# Editing a minibinder against a DUF6985 domain-containing protein

The target is a DUF6985 domain-containing protein from Mycobacteriales, or possibly a single domain of it.

Target sequence: MTDTVLGAIAYSEPGGWEGTYTILFVGREVTVRMALGGWDEADRVEPVQRDAVEQFSARRAELCAQADDALYAEYLRRQPELREQFGDDADRLMPIIDGMEGLSDLVTPDFFQVPLPRRGSTDRVVALTYNCSWDVELGLAVKFVNEAVAEVGPQNIVL

Starting binder sequence: MRLRYLKSFSAPAEAAPQLAQYLRNRGIRRAWRAEEEDGKIQLLYIREEGGVLVSVLVEDGIAEVAYYRVLD

The two are predicted to dock like this:
Amino acid sequence: MTDTVLGAIAYSEPGGWEGTYTILFVGREVTVRMALGGWDEADRVEPVQRDAVEQFSARRAELCAQADDALYAEYLRRQPELREQFGDDADRLMPIIDGMEGLSDLVTPDFFQVPLPRRGSTDRVVALTYNCSWDVELGLAVKFVNEAVAEVGPQNIVL
Amino acid sequence: MRLRYLKSFSAPAEAAPQLAQYLRNRGIRRAWRAEEEDGKIQLLYIREEGGVLVSVLVEDGIAEVAYYRVLD
Repeated sequence: MTDTVLGAIAYSEPGGWEGTYTILFVGREVTVRMALGGWDEADRVEPVQRDAVEQFSARRAELCAQADDALYAEYLRRQPELREQFGDDADRLMPIIDGMEGLSDLVTPDFFQVPLPRRGSTDRVVALTYNCSWDVELGLAVKFVNEAVAEVGPQNIVL
Repeated sequence: MRLRYLKSFSAPAEAAPQLAQYLRNRGIRRAWRAEEEDGKIQLLYIREEGGVLVSVLVEDGIAEVAYYRVLD
């Protein structure tokens, strides 16, 4: 099906609709897969999910730049602990870097996610998710609530 | 099959569709599901390419998600 805000989306079992979305990452446009949570094909994308995409898109450049800043800050925050855990692998998995551009060698965009809203919630939620070198199982996510960064961490924070 | 615990997290049970979608997005597909008469639900997901098993136990409104490395 096609939507003026969401573009072309198709239901993909299990768990929701898939489409595409173009984000900015370290100053470059990257087209990623979009995933909107849903119960089954007979349901519709929730109005708040559509609104979340619309509001994010209205401020896309600003919000994506905030995501970049949040990723870099999270990398620096986790670096001492995780480098200690990795030992001899630390320079390979979490090198010391001089800025956001160094992070782009370690982190790659994965999905634009729009989770199913919590029961009774009117919050607009968007998460940008990423693969990262230091956690191949969980990766990273920047979770926005009502167009503000609410949490940065492993992708499970979107749940 | 021998397993090594890697990590775990909790999520609300109402996040079940999002959890399923999340695991699929990470290349992890559901391999098995059991529903116990006391309302507990156990799910097992496997990423064959990566040698990873994910166990999901849904009980009392909470989904406990545990990741394991498959050793053999």

Every structure here is computed, and the effect of each edit is inferred from those predictions rather than measured.

## Trial 1: R26A

R26A weakens predicted affinity for the target. In the parent sequence, R26 extends from the binder's first helix to form a salt bridge with target D110. It also hydrogen bonds to target N131 and the backbone of V136 and E137, and rests against Q155. Alanine has neither the reach nor the polar groups for this, which probably explains why the variant cannot be placed reliably on the target.

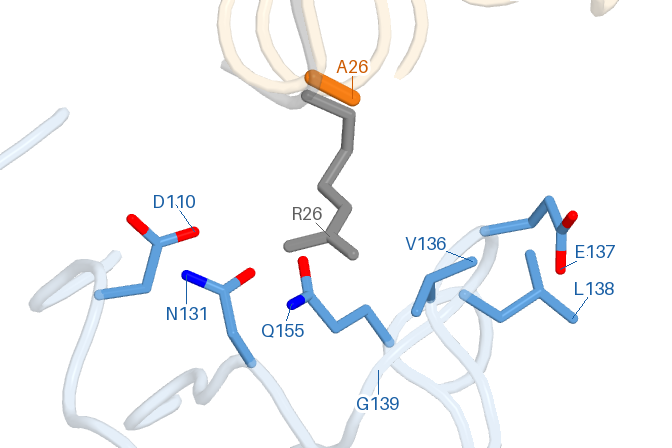
R26A near target D110, N131, V136, E137 and Q155, with the old side chain in gray, the new one in orange and target residues in blue. Each close-up shows one of several predicted models, with close polar atoms joined by dashes; the discussion ignores those that don't recur across predictions.

## Trial 2: N25E

If the binder takes on N25E, the complex is expected to form less readily. Binder N25, on the same helix, lies against target F111. Glutamate is longer and negatively charged, and may be poorly suited to an aromatic neighbor on an already acidic target. The variant's position is too uncertain to confirm this.

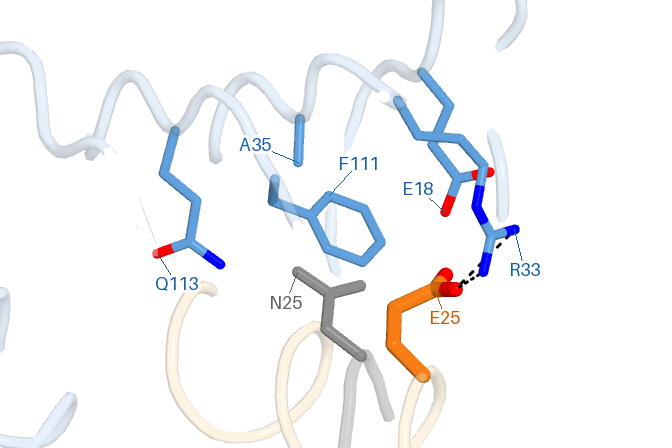
N25E beside target E18, F111 and Q113.

## Trial 3: R26D

With R26D, predicted affinity falls sharply. Aspartate lacks arginine's hydrogen bond donors and brings a negative charge to a site lined by target D110 and backbone carbonyls. No dependable binding arrangement emerges, but replacing attraction with repulsion could explain a larger loss than with alanine.

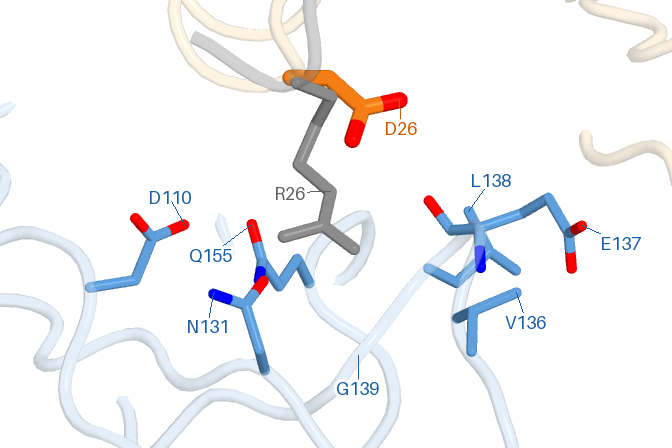
R26D with target D110, N131, V136, E137 and Q155.

## Trial 4: V52L

The V52L variant gains predicted affinity. Binder V52, on the fourth strand, makes no consistent contact with the target, whereas the longer leucine reaches target E137. Even a charged residue has a nonpolar stem to pack against, and this added contact seems to outweigh the loss of a hydrogen bond from binder Q21 to the backbone of target L36. V52L becomes part of the parent sequence.

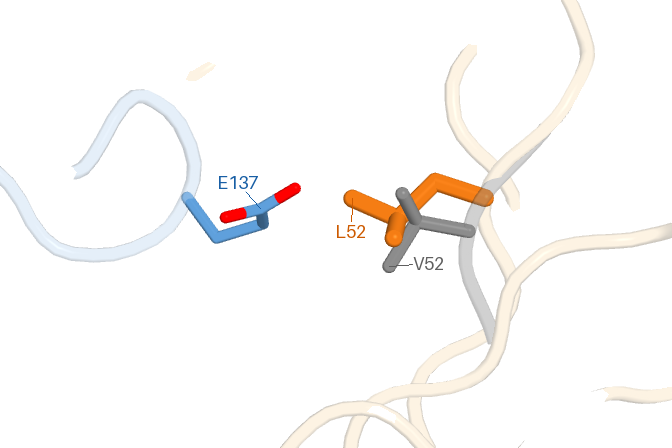
V52L next to target E137.

## Trial 5: I28Y

What I28Y does to modelled binding, relative to the parent sequence, is improve it. Neither side chain at this binder loop position touches the target consistently. The difference appears at binder Y22, which gains a hydrogen bond to target Q155 and packing against L159. The new tyrosine may act indirectly, by settling the neighboring helix into a better position. I28Y is carried forward.

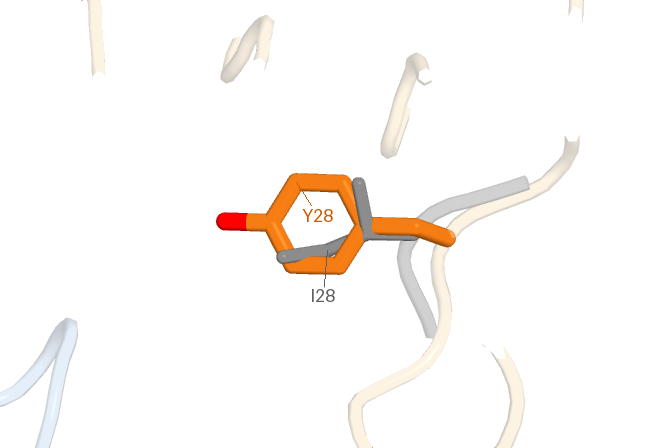
I28Y, with no target residue close enough to be drawn.

## Trial 6: K7V

K7V appears to impair binding in the prediction. From the binder's first strand, K7 forms salt bridges with target D135 and E137 and packs along E137 and L138. Valine keeps only the L138 contact, and binder Y22 also loses its hydrogen bond to target Q155 and its packing on L159. This acidic target loop seems to favor lysine's combination of a long nonpolar stem and a positive tip.

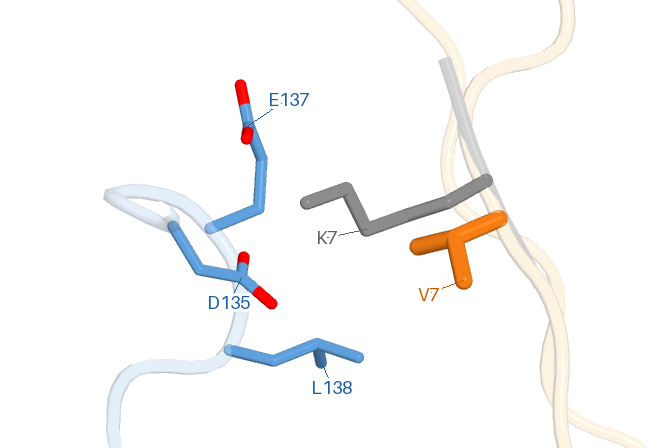
K7V with target D135, E137 and L138.

## Trial 7: R26V

R26V greatly weakens predicted affinity, and the model finds no convincing placement for the variant. Valine adds no negative charge, so repulsion cannot be the whole story at binder position 26. Like alanine and aspartate, it cannot reproduce arginine's bonds to target D110, N131 and the nearby backbone. Its branched shape also suits a helix poorly, which may add to the cost.

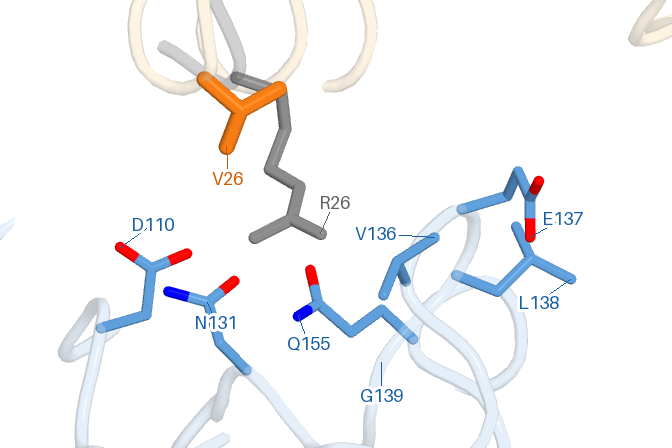
R26V near target D110, N131, V136, E137 and Q155.

## Trial 8: Q21N

If the binder undergoes Q21N, the complex is predicted to form far less readily. In the parent sequence, helix residue Q21 packs against target G15. Asparagine offers the same amide on a shorter stem and only grazes target P14, G15 and E18. Elsewhere, binder F9 loses contact with target L138, and binder N25 loses a hydrogen bond to target E18. The fit here may depend closely on side chain length.

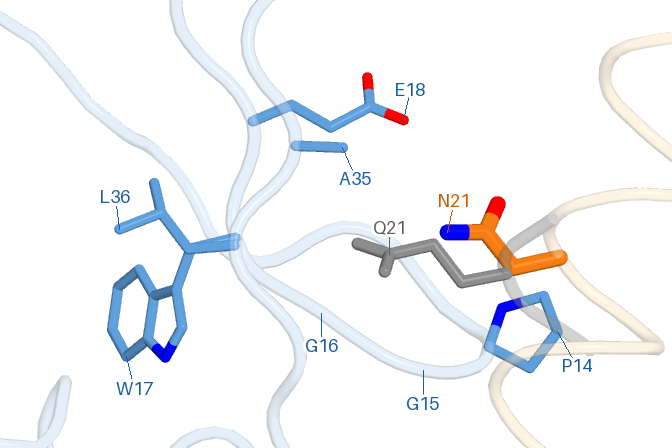
Q21N beside target P14, G15 and E18.

## Trial 9: R24L

R24L lowers predicted affinity. Binder R24, on the first helix, hydrogen bonds to the target backbone from S12 to P14 and to the S12 side chain. It also forms a salt bridge with target E18 and packs on S12 and P14. Leucine retains only the P14 packing. Binder A15 and L19 pick up contact with target L159 while Y22 loses it, suggesting that the helix shifts without making up for what is lost.

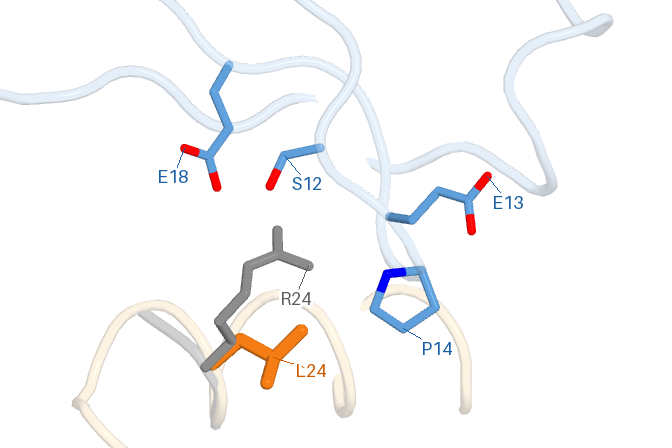
R24L with target S12, E13, P14 and E18.

## Trial 10: Y67R

The Y67R variant loses much of its predicted affinity. Binder Y67, on the fifth strand, lays its ring against target E137 and L138. Arginine might seem a natural partner for the glutamate, yet the variant has no trustworthy bound arrangement. The likely lesson is that this position needs a broad packing surface, which a flexible charged chain does not supply.

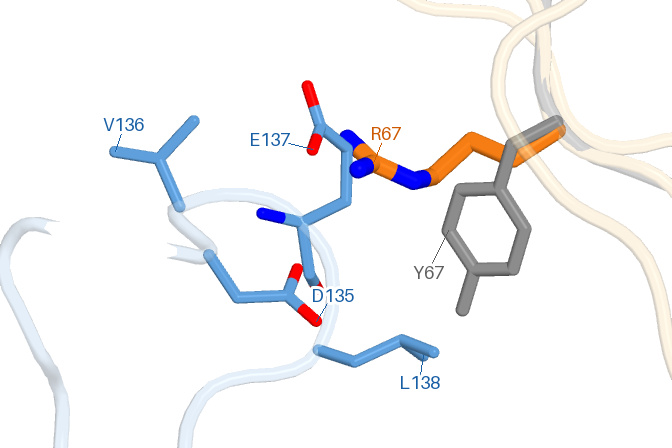
Y67R laid onto the earlier design's pose, near target E137 and L138.

## Trial 11: R24H

The modelled effect of R24H is to improve binding. Histidine packs against target P14 and G15, giving up arginine's hydrogen bonds and its salt bridge with target E18. Binder N25 also loses its hydrogen bond to E18.

Arginine's polar contacts are therefore dispensable, perhaps because exposure to water makes them worth little. A flat ring may fit this proline and glycine surface better than leucine, which reaches only P14. R24H joins the parent sequence.

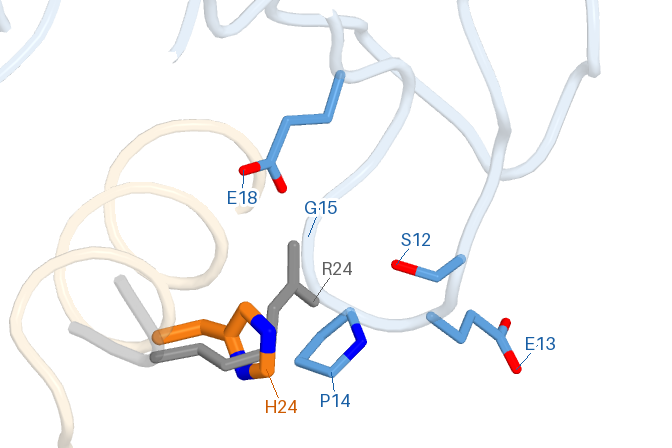
R24H with target S12, P14, G15 and E18.

## Trial 12: F9L

F9L appears to impair predicted binding severely. Binder F9, on the first strand, packs against target N156 and L159. Leucine is also hydrophobic, but it is smaller and lacks a flat face, and the variant's placement becomes uncertain. Hydrophobicity alone seems insufficient here, with the ring's size and shape probably mattering too.

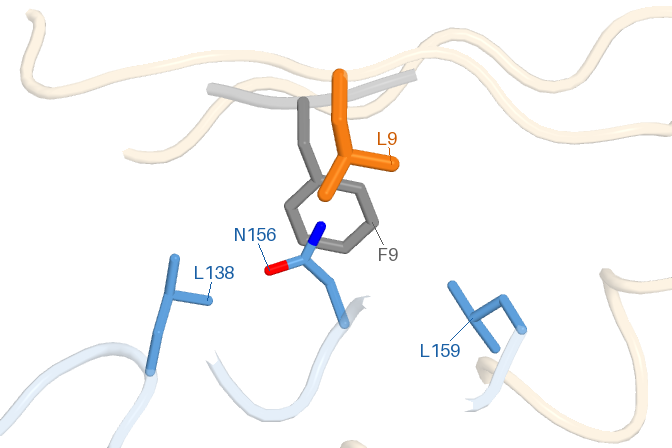
F9L near target L138, N156 and L159.

## Trial 13: Q21R

Q21R weakens predicted affinity by a large margin. Binder Q21 now packs on target G15 and hydrogen bonds to the backbone of G38, and arginine makes the same contacts, so these do not explain the loss. With both a shorter neutral residue and a longer charged one faring badly, glutamine may simply be the closest match to the available space.

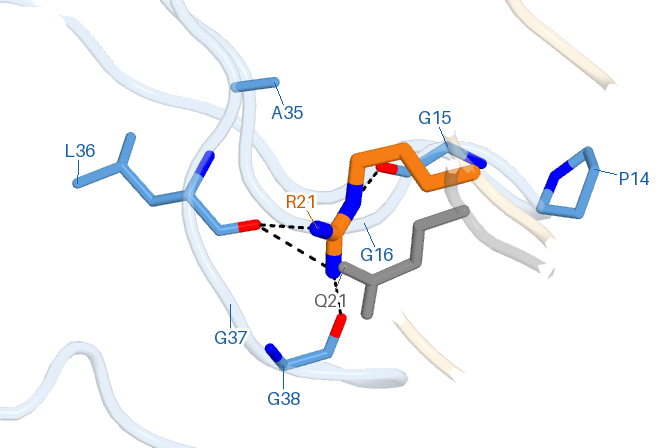
Q21R beside target G15 and G38.

## Trial 14: Y22W

If the binder takes on Y22W, the complex is expected to form more readily. Helix residue Y22 hydrogen bonds to target Q155 and packs against Q155 and L159. Tryptophan preserves these interactions and also reaches target L138. Its larger ring system probably covers more of this hydrophobic patch, while its ring NH can serve as a hydrogen bond donor. Y22W is kept in the parent sequence.

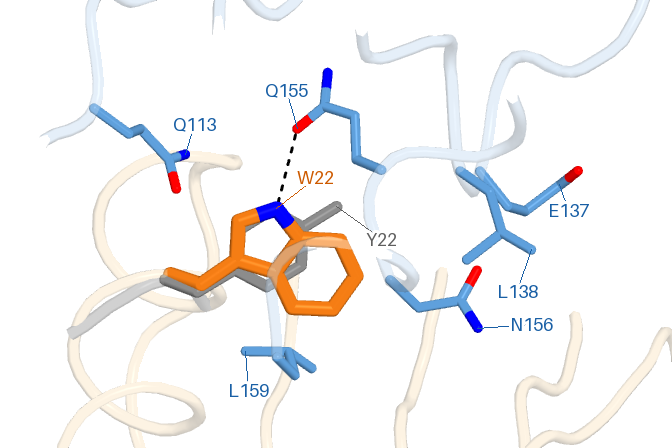
Y22W with target L138, Q155 and L159.

## Trial 15: E48P

With E48P, predicted affinity stays about level. Position 48 lies in a binder loop, and neither glutamate nor proline has a lasting contact with the target. Removing a charge and stiffening the backbone here seem to matter little to the interface. The parent sequence retains E48.

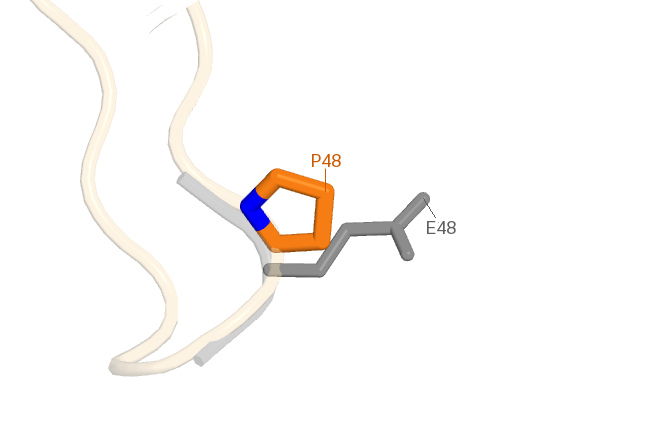
E48P, with no target residue near enough to be shown.

## Trial 16: P17S

The P17S variant roughly keeps its predicted affinity. Binder P17, early in the first helix, sits against target W39. Serine maintains that contact and also touches target D40. The added contact may offset the loss of proline's ring, or both may count for little. With no clear gain, P17 stays.

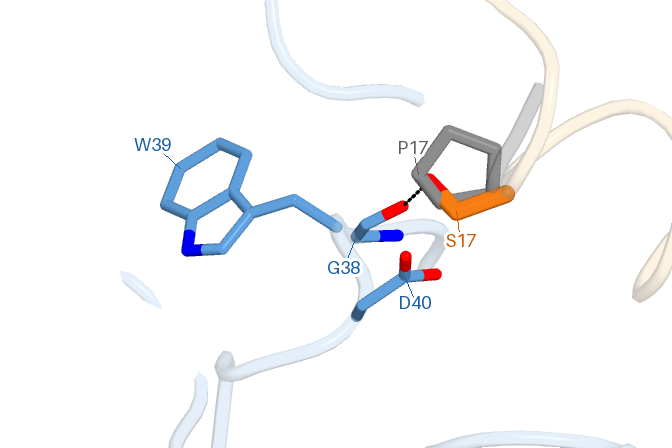
P17S next to target W39 and D40.

## Trial 17: R26E

What R26E does to predicted binding is reduce it greatly. Glutamate loses arginine's salt bridge and hydrogen bonds and places its negative charge close to target D110. Binder A11 and Q18 gain packing on target L159, and binder W22 on target N156, but these evidently do not compensate. As with the other replacements for R26, losing the polar network is the likely cause, here compounded by repulsion.

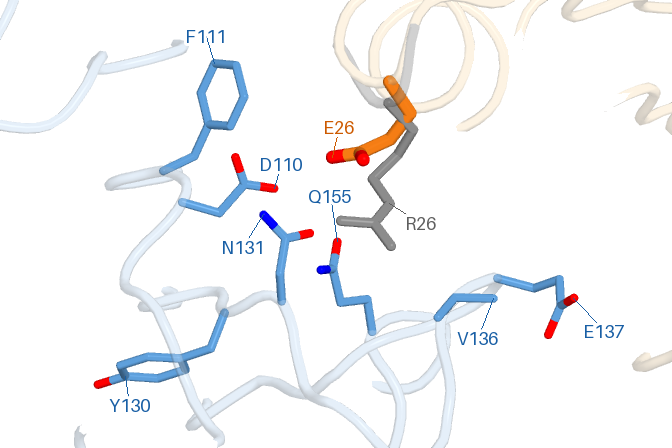
R26E with target D110, N131, V136, E137 and Q155.

## Trial 18: Y67L

Y67L appears to impair binding in the model. Leucine at this binder strand position still touches target L138, but no longer E137. Binder K7 also loses its packing on target E137, and binder F9 its packing on target L138, while new contacts form from binder E14 to target R118 and from binder Q18 to target L116. Leucine costs less than arginine did, perhaps because it preserves some nonpolar packing, but neither appears to replace the tyrosine ring.

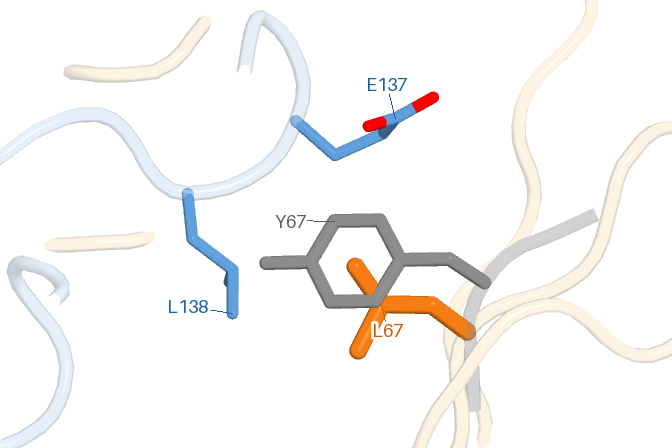
Y67L beside target E137 and L138.

## The final design

The best design carries V52L, I28Y, R24H and Y22W. Its predicted binding is far better than that of the starting sequence, and its interface is modelled with confidence.

Final binder sequence: MRLRYLKSFSAPAEAAPQLAQWLHNRGYRRAWRAEEEDGKIQLLYIREEGGLLVSVLVEDGIAEVAYYRVLD

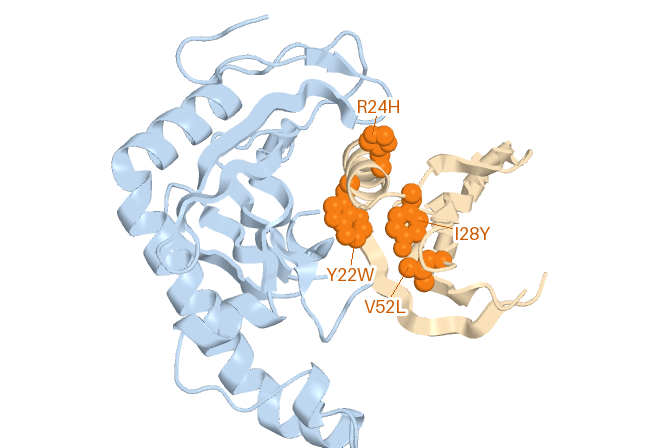
The whole final complex, with the target in pale blue, the binder in pale orange and the side chains that differ from the start as orange spheres.

## What this target wants from a binder

The predictions favor well-placed positive charges. Binder R26 pairs with target D110 and hydrogen bonds to N131 and the backbone of V136 and E137, and every replacement tried fares worse. Binder K7 meets target D135 and E137. Binder R69 also pairs with target E137, though it is untested.

They also favor aromatic rings over the patch formed by target L138, Q155, N156 and L159 and the adjoining E137: phenylalanine at binder position 9, tryptophan at 22 and tyrosine at 67. Along the binder helix, the preferred residues are glutamine at 21 near target G38, histidine at 24 against target P14 and G15, and neutral asparagine at 25 against target F111. Leucine at binder position 52 and tyrosine at 28 both help, the latter apparently indirectly, while the edits tried at 17 and 48 make little difference.

The predictions argue against acidic residues at binder positions 25 and 26, shortening K7 or R26, resizing Q21, and putting leucine at 9, 24 or 67. They also discourage treating positive charge as a general remedy for this acidic target, since arginine is predicted to bind far worse at binder positions 21 and 67 and is outdone by histidine at 24.